Engineer: The target is a HYDIN/VesB/CFA65-like Ig-like domain-containing protein from Bdellovibrio.

Target sequence: MKALLFAFLTTLAVSSAHAEEINPVGGTEVIYMGLGSAPYNGTARGSLQLKNTGDQDITKIVWDIKGMGFSAQDNCPTVLKPGKSCQIFVTYWNTFAGPASGTLLVWTSDKNYRVNLSAYGQEPIRPPNPPVPPRFP

Starting minibinder: SLEMLELDFEMFKELVEVVMNKSPNEYKEYYEQMLEYMEKMVEMAKKDPKLMEEVMKMMKEMMDFMMEELAQ

Predicted structure:
């Protein structure tokens, strides 16, 4: 029996990740992960937990990430043993204010995941302009 | 379902791109042929629901092969 991966979404202390579990239909599960707001030149974060709930090793975990400002790293071992978990950590770095979107793609020996990423970049904080002097006659 | 087939095929195409970008040039033609073959299989499965399970299984097996190539 092939090993099963059970994906979890976790909240990081710096920012909240908001995601829905979806009905797994077919070989690919679609997940929506909102990272929340990032200050200008700051970050917002979220994570995807992969847990092996089956009785077989998971020997292949591959991922790729797309979208301006989005990056990822993981703590996944080469072999994910039954009962063990690992995480893929997603970071959005805000260098352009406004809404942001990206995609995290995950391939495993059991099922695949398409994670639709969203975030919002806050505008830079600027001091107010000084008063304009009166025009002189 | 057609929606599942299309989603799985999108994932397949993305994985092909990942492996091609990391492969020596001599392997790129092989992966292009693999993609062309799977595209034809997916088109057949869209027209004949009896083929859908077989094509999705084949697609999964080919993705497993590509993941093995990426992981060693």
């Amino acid at each position: 029996m092939k090993a099963l991966l059970f994906a979890f979404l976790t909240t990081l202390a710096v920012s909240s990740a908001h995601a829905e579990e979806i009905n797994p239909v077919g070989g690919t599960e679609v997940i929506y992960m909102g990272l929340g707001s990032a200050p200008y030149n700051g970050t917002a974060r979220g994570s995807l937990q992969l847990k092996n709930t089956g009785d077989q090793d998971i020997t292949k975990i591959v991922w790729d990430i797309k979208g301006m400002g989005f990056s990822a790293q993981d703590n996944c071992p080469t072999v994910l043993k039954p009962g063990k978990s690992c995480q893929i950590f997603v970071t959005y770095w805000n260098t352009f204010a406004g809404p942001a979107s990206g995609t995290l793609l995950v391939w495993t020996s059991d099922k695949n995941y398409r994670v639709n990423l969203s975030a919002y970049g806050q505008e830079p904080i600027r001091p107010p302009n000084p008063p304009v002097p009166p025009r002189f006659p | 379902s057609l929606e599942m087939l299309e989603l799985d095929f999108e994932m397949f195409k993305e994985l092909v791109e990942v492996v091609m970008n990391k492969s020596p040039n001599e392997y790129k033609e092989y992966y292009e042929q693999m993609l062309e073959y799977m595209e034809k299989m997916v088109e057949m499965a869209k027209k004949d629901p009896k083929l859908m399970e077989e094509v999705m299984k084949m697609m999964k097996e080919m993705m497993d092969f590509m993941m093995e190539e990426l992981a060693q």

Analyst: However plausible they look, all the structures and binding effects here are computed, not measured.

Engineer: Does Ala71Leu hurt the binder's binding?

Analyst: No, it is predicted to help greatly. Near the end of the binder's third helix, alanine makes no lasting contact, whereas leucine reaches the target's Lys60 and Val62. Covering that valine and the lysine's hydrocarbon stem probably outweighs the loss of binder Glu68's salt bridge to the same lysine. This variant becomes the current lead.

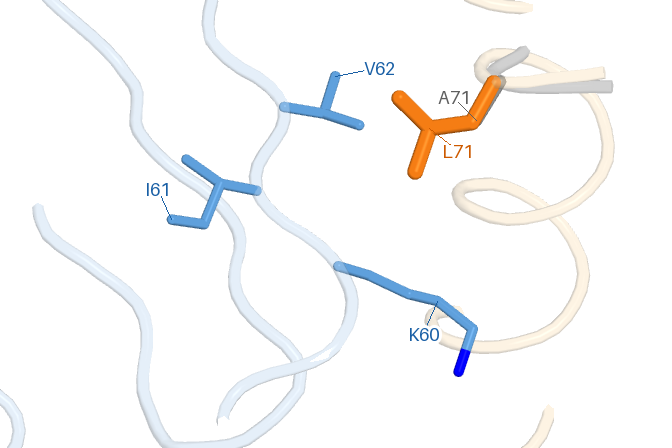
Ala71Leu near target Lys60, Ile61 and Val62, with the old binder overlaid on the new pose, the old side chain gray, the new one orange and target residues blue. Each close-up shows one of several predicted models, with close polar atoms joined by dashes; the description keeps to bonds found in a majority of the models.

Engineer: Give a verdict on Gln33Tyr/Glu61Met/Glu68Asp: tighter, looser, or the same binding?

Analyst: Tighter, by prediction. In the third helix, Asp68 restores the salt bridge to target Lys60, and nonpolar Met61 settles against target Leu12, where glutamate only grazes Phe8. Tyr33, in the second helix, gives up glutamine's faint contact with target Phe6. No single change can take the credit, and all three carry forward.

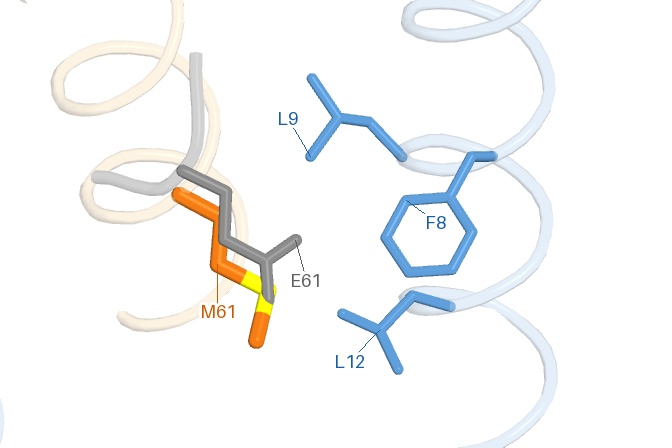
Glu61Met beside target Phe8, Leu9 and Leu12.

Engineer: Does Val18Ile/Tyr37Met/Leu71His weaken the interaction?

Analyst: Yes, the modelled interaction weakens. His71 keeps target Lys60 but loses Val62, plausibly because a polar ring suits that patch less than leucine does. Ile18, in the first helix, retains valine's contacts with target Asp64 and Trp107, and Met37 gains target Leu9. Other contacts rearrange, and binder Glu17 loses its salt bridge to target Lys66, so the cause may be shared.

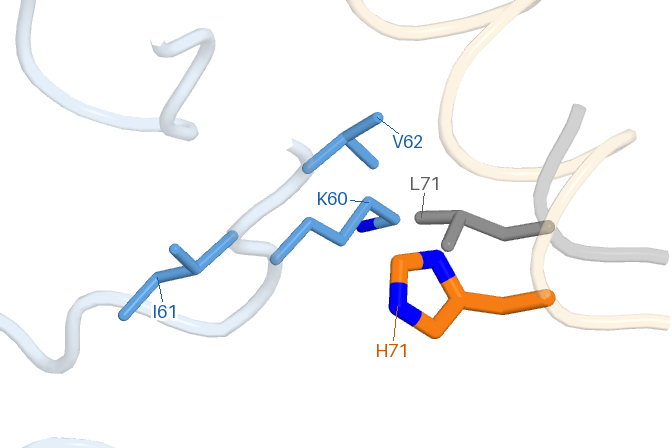
Leu71His beside target Lys60, Ile61 and Val62.

Engineer: True or false: compared with the current lead, Leu70Met changes binding very little.

Analyst: True, in the prediction. Methionine, late in the third helix, rests more fully on target Val62 than leucine does, but binder Val18 slips off target Trp107. The two effects may cancel, and Leu70 stays.

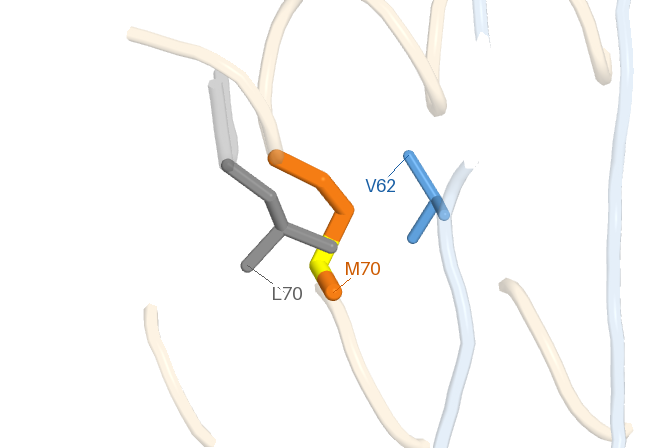
Leu70Met beside target Val62.

Engineer: Does Glu17Ser/Glu54Leu/Leu71Phe sacrifice binding strength?

Analyst: Yes, predicted strength falls sharply, and the binder cannot be placed reliably. Serine cannot reproduce Glu17's salt bridge to target Lys66, Leu54 replaces a glutamate lying against target Ser16, and phenylalanine may be too bulky for Leu71's place on target Lys60 and Val62. Without a trustworthy structure, these remain guesses.

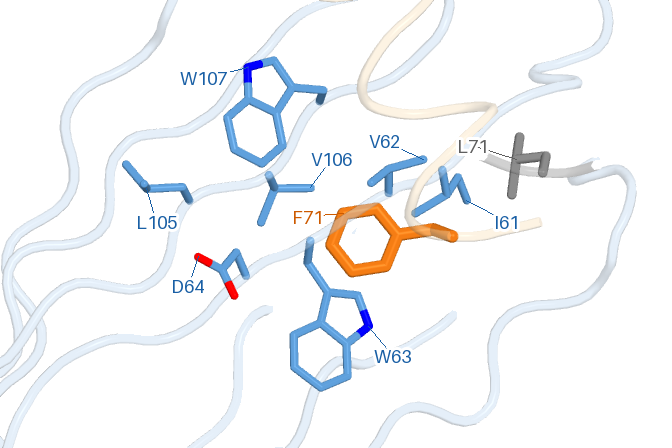
Leu71Phe overlaid on the earlier design's pose, with target residues including Val62, Asp64 and Trp107.

Engineer: Does Tyr30Trp/Glu54Tyr/Met62Phe hurt binding?

Analyst: Yes, it is expected to hurt. None of the new aromatic rings finds a lasting partner. Position 30, in the second helix, loses target Phe6, position 54 loses target Ser16, and position 62 remains unengaged. Binder Met61 also leaves target Leu12. The added bulk seems to buy no extra contact.

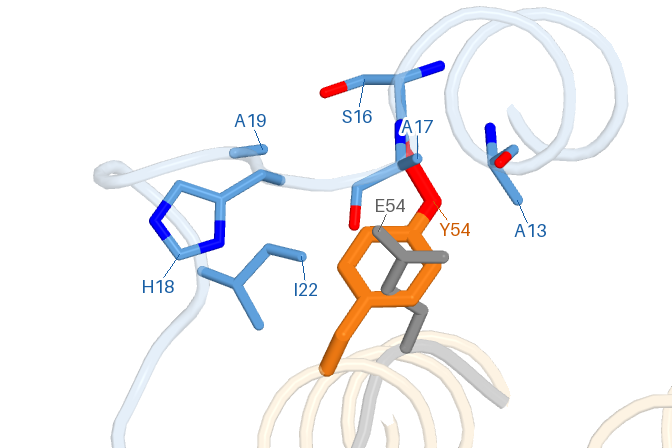
Glu54Tyr near target Ala13, Ser16, Ala17 and His18.

Engineer: What is the verdict on Asn21Arg/Glu43Asp/Glu54Leu: tighter, looser, or the same?

Analyst: Predicted to be tighter. Asn21, in the first helix, has no stable partner, but the longer, positive arginine forms a salt bridge with target Asp64. That is the likeliest explanation, though it isn't isolated. Position 43 stays off the interface, Leu54 trades target Ser16 for a brush with Ser15, and binder Met61 loses target Leu12. This is now the current lead, so Glu54Leu is evidently tolerable in this company.

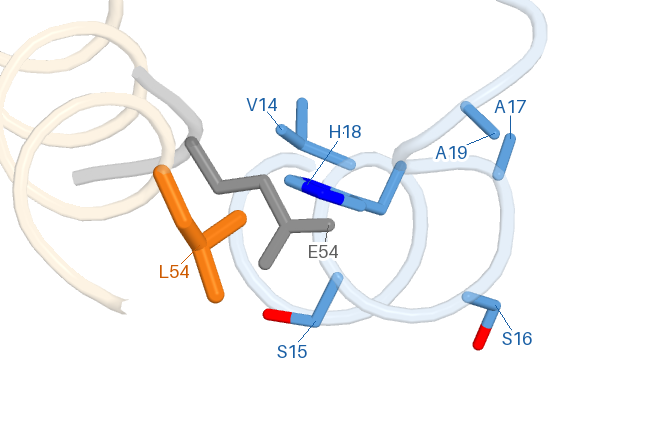
Glu54Leu near target Val14, Ser15, Ser16 and Ala17.

Engineer: Does Leu15Ala/Tyr30His/Leu70Lys weaken the interaction?

Analyst: Yes, the computed interaction is far weaker. Ala15, in the first helix, still meets target Trp107 but offers much less nonpolar surface. His30 moves from target Leu4 to Phe6, and charged Lys70 loses leucine's light contact with target Val62. Binder Met67 also lets go of target Lys60 and Thr108, suggesting that the hydrophobic packing loosens more widely.

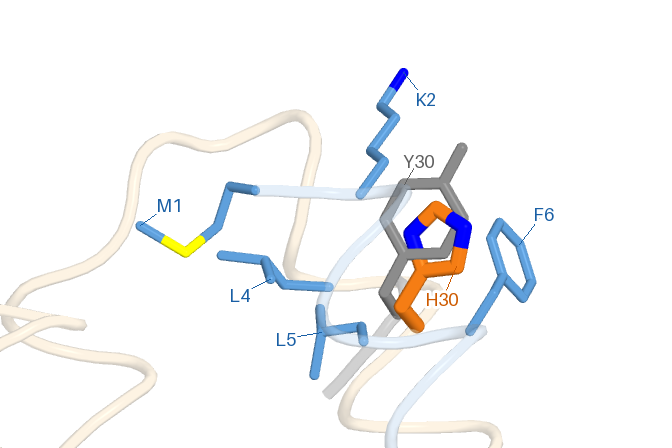
Tyr30His near target Met1, Leu4 and Phe6.

Engineer: True or false: Met58Val changes binding very little.

Analyst: False; predicted binding deteriorates badly, and the binder takes a different pose. Met58, in the third helix, only skims target Ser15, and valine makes no lasting contact, which hardly explains the result. Valine branches close to the backbone and favors helices less, so it may disturb the binder's own structure.

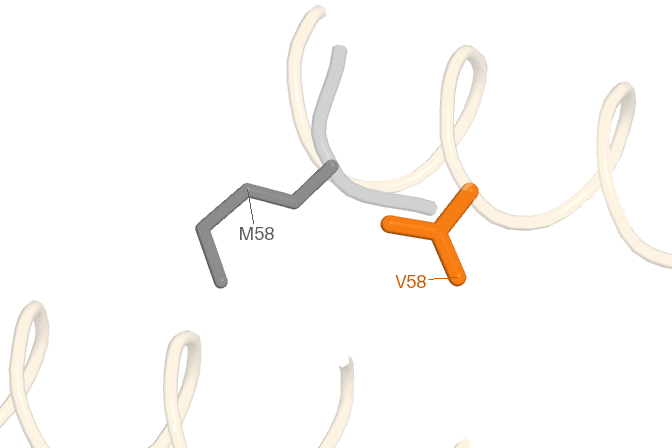
Met58Val with the old binder overlaid on the new pose and no target residue close enough to be drawn.

Engineer: Does Leu7Asp/Glu17Val/Arg21Val sacrifice binding strength?

Analyst: Yes, a great deal by prediction, and no dependable pose emerges. All three lie in the first helix. Aspartate puts a charge where Leu7 covers target Thr28 and Val30, and burying a charge is generally costly. The valines remove Arg21's bridge to target Asp64 and Glu17's now marginal contact with target Lys66. Any of these could contribute.

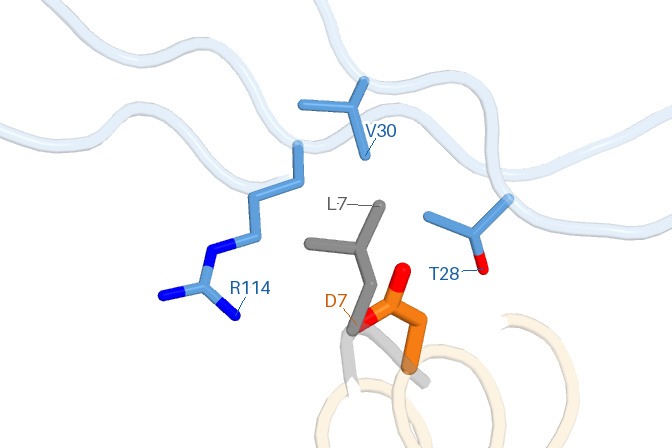
Leu7Asp with target Thr28, Val30 and Arg114.

Engineer: Does Glu14Thr/Glu17Ala/Glu69Gln hurt binding?

Analyst: Yes, predicted binding suffers. Glu14, in the first helix, does two jobs: its stem lies on target Leu105 and Trp107 while its charge pairs with target Lys66. Threonine keeps only the packing. Ala17 also loses touch with that lysine, and binder Val18 leaves Trp107. Position 69 has no partner either way, so the lost charge pairing is the main suspect.

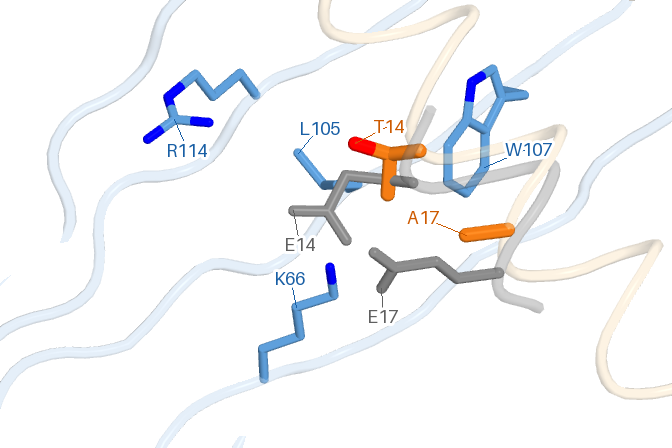
Glu14Thr/Glu17Ala near target Lys66, Leu105, Trp107 and Arg114.

Engineer: Give a verdict on Lys57Arg: tighter, looser, or the same?

Analyst: About the same, as modelled. Lys57, in the third helix, brushes target His18, Glu21 and Asn23, while arginine hydrogen-bonds to the backbone of target Glu20. That bond may gain little over bonding to water, and the change isn't kept.

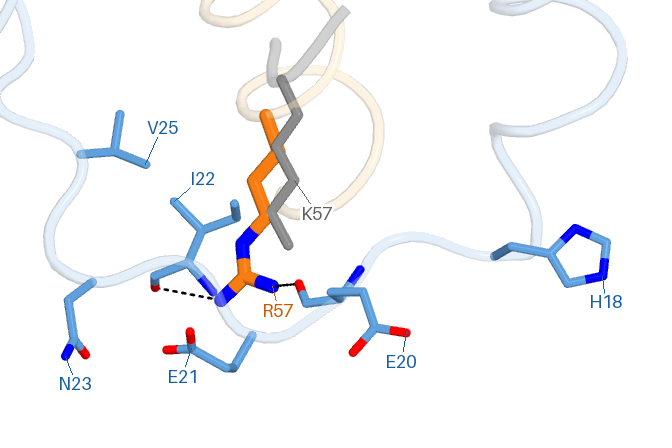
Lys57Arg near target His18, Glu20, Glu21 and Asn23.

Engineer: Does Glu14Gln/Arg21Val/Lys60Arg weaken the interaction?

Analyst: Yes, it is predicted to weaken. Gln14 keeps its packing but reduces the salt bridge with target Lys66 to a hydrogen bond, and Val21 abandons target Asp64. The binder's own Lys60, in the third helix, bonds to the backbones of target Thr108 and Ser109, whereas arginine holds only Thr108. New packing on target Leu12, Ser16 and Asn112 apparently cannot make up for these polar losses.

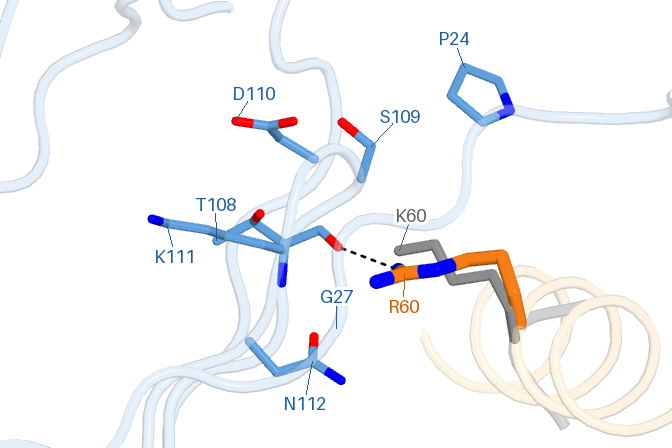
Binder Lys60Arg near target Thr108, Ser109 and Asp110.

Engineer: True or false: Leu15Ala/Asp64Glu/Leu70Ile changes binding very little.

Analyst: False; computed binding deteriorates steeply, with no credible placement of the binder. In the current lead, binder Asp64 only grazes target Lys60 and Ser109, and Leu70 only grazes Val62, while Leu15 sits against target Trp107. Leu15Ala again accompanies a large drop, which casts suspicion on it without isolating it.

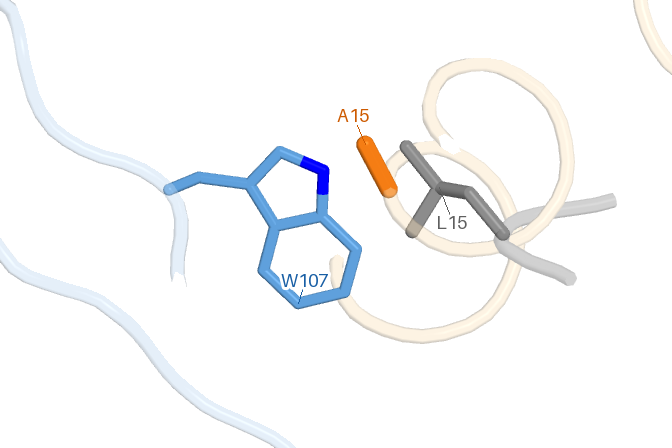
Leu15Ala beside target Trp107.

Engineer: Does Leu15Tyr/Tyr27Phe/Leu54Ile sacrifice binding strength?

Analyst: Yes, much of the predicted strength goes, and the binder docks differently. Tyr15 keeps target Trp107 and adds Ile22. Phe27 loses faint contacts with target Met1 and Leu4, and Ile54 loses one with Ser15. Since both smaller and larger replacements appear in poor variants, position 15 may need something close to leucine's size.

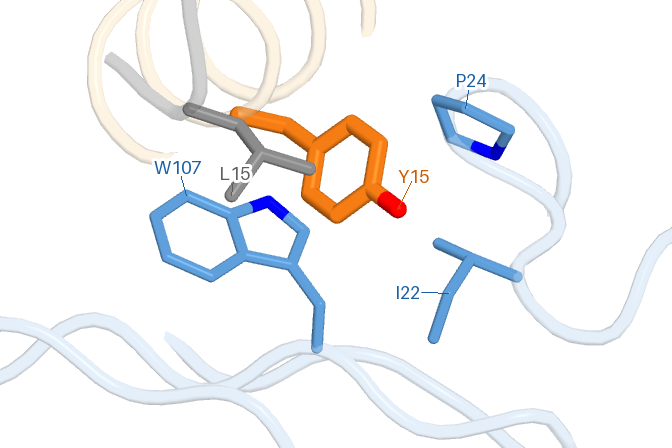
Leu15Tyr near target Ile22, Pro24 and Trp107.

Engineer: Does Glu53Leu/Lys57His/Met62Leu hurt binding?

Analyst: No, predicted binding is essentially unchanged. Along the third helix, Leu53 newly brushes target Ile22, His57 exchanges lysine's glancing contacts for packing against Ile22, and position 62 swaps a light touch on target Thr11 for one on Leu9. These contacts seem peripheral, and the current lead stands.

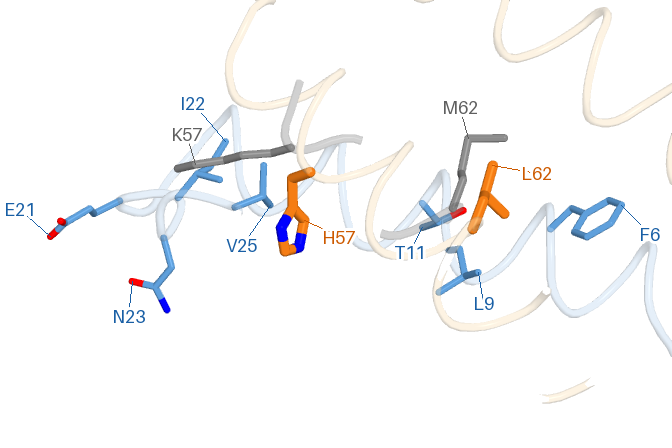
Lys57His/Met62Leu near target Leu9, Thr11, Glu21 and Ile22.

Engineer: What is the verdict on Glu14Asp: tighter, looser, or the same?

Analyst: Far looser, by prediction. Aspartate keeps the charge and the contacts with target Leu105 and Trp107, but it pairs with target Arg114 instead of Lys66, and the pose shifts. Being one carbon shorter, it probably cannot reach Lys66 from the original position. Threonine and glutamine lose that salt bridge too, so both length and charge appear to matter.

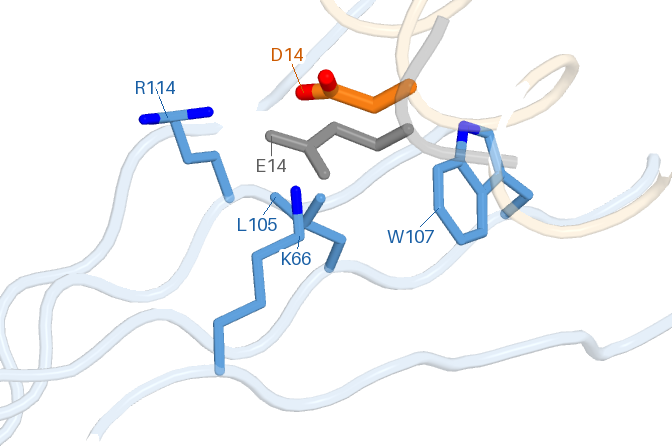
Glu14Asp with target Lys66, Leu105, Trp107 and Arg114.

Engineer: Does Asp68Pro weaken the interaction?

Analyst: Yes, the modelled interaction weakens greatly. Proline still touches target Lys60 but cannot form aspartate's salt bridge, and binder Leu71 loses that lysine too. Lacking a backbone amide hydrogen, proline probably distorts the end of the third helix. Fresh contacts with target Leu9, Ala13 and Ala17 don't compensate.

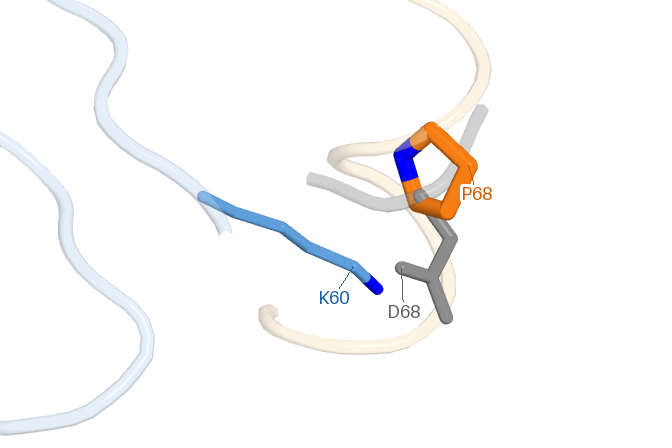
Asp68Pro beside target Lys60.

Engineer: Which design is best overall?

Analyst: The one carrying Asn21Arg/Gln33Tyr/Glu43Asp/Glu54Leu/Glu61Met/Glu68Asp/Ala71Leu. It is predicted to bind far better than the start, with a confidently modelled interface.

Its sequence is: SLEMLELDFEMFKELVEVVMRKSPNEYKEYYEYMLEYMEKMVDMAKKDPKLMELVMKMMKMMMDFMMDELLQ

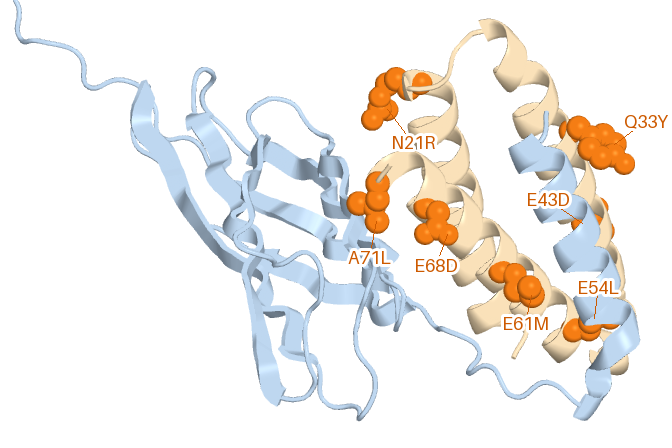
The whole final complex, with the target pale blue, the binder pale orange and side chains that differ from the start as orange spheres.

Engineer: What does this target want from a binder?

Analyst: The predictions favor nonpolar cover for its strands around Trp107. The binder's first helix supplies Leu7 against target Thr28 and Val30, with Met11, Leu15 and Val18 on Trp107. The third helix adds Met67 and Leu71 over target Lys60 and Val62, with leucine at 71 giving the clearest single gain.

Around that patch, they favor polar side chains of suitable reach and charge: binder Glu14 for target Lys66, Arg21 for target Asp64 and Asp68 for target Lys60. Binder Asp8 hydrogen-bonds to target Thr28, and binder Lys60 to the backbone of target Thr108 and Ser109. Binder Tyr30, Tyr31, Met61 and Phe65 meet the target's N-terminal helix, although contacts there vary between models, and extra ones don't reliably help.

The clearest things to avoid are shortening Glu14, valine at 58 and proline at 68. Variants with several changes also argue, less directly, against a charge at 7, resizing Leu15, rings at 71 and giving up Arg21's salt bridge.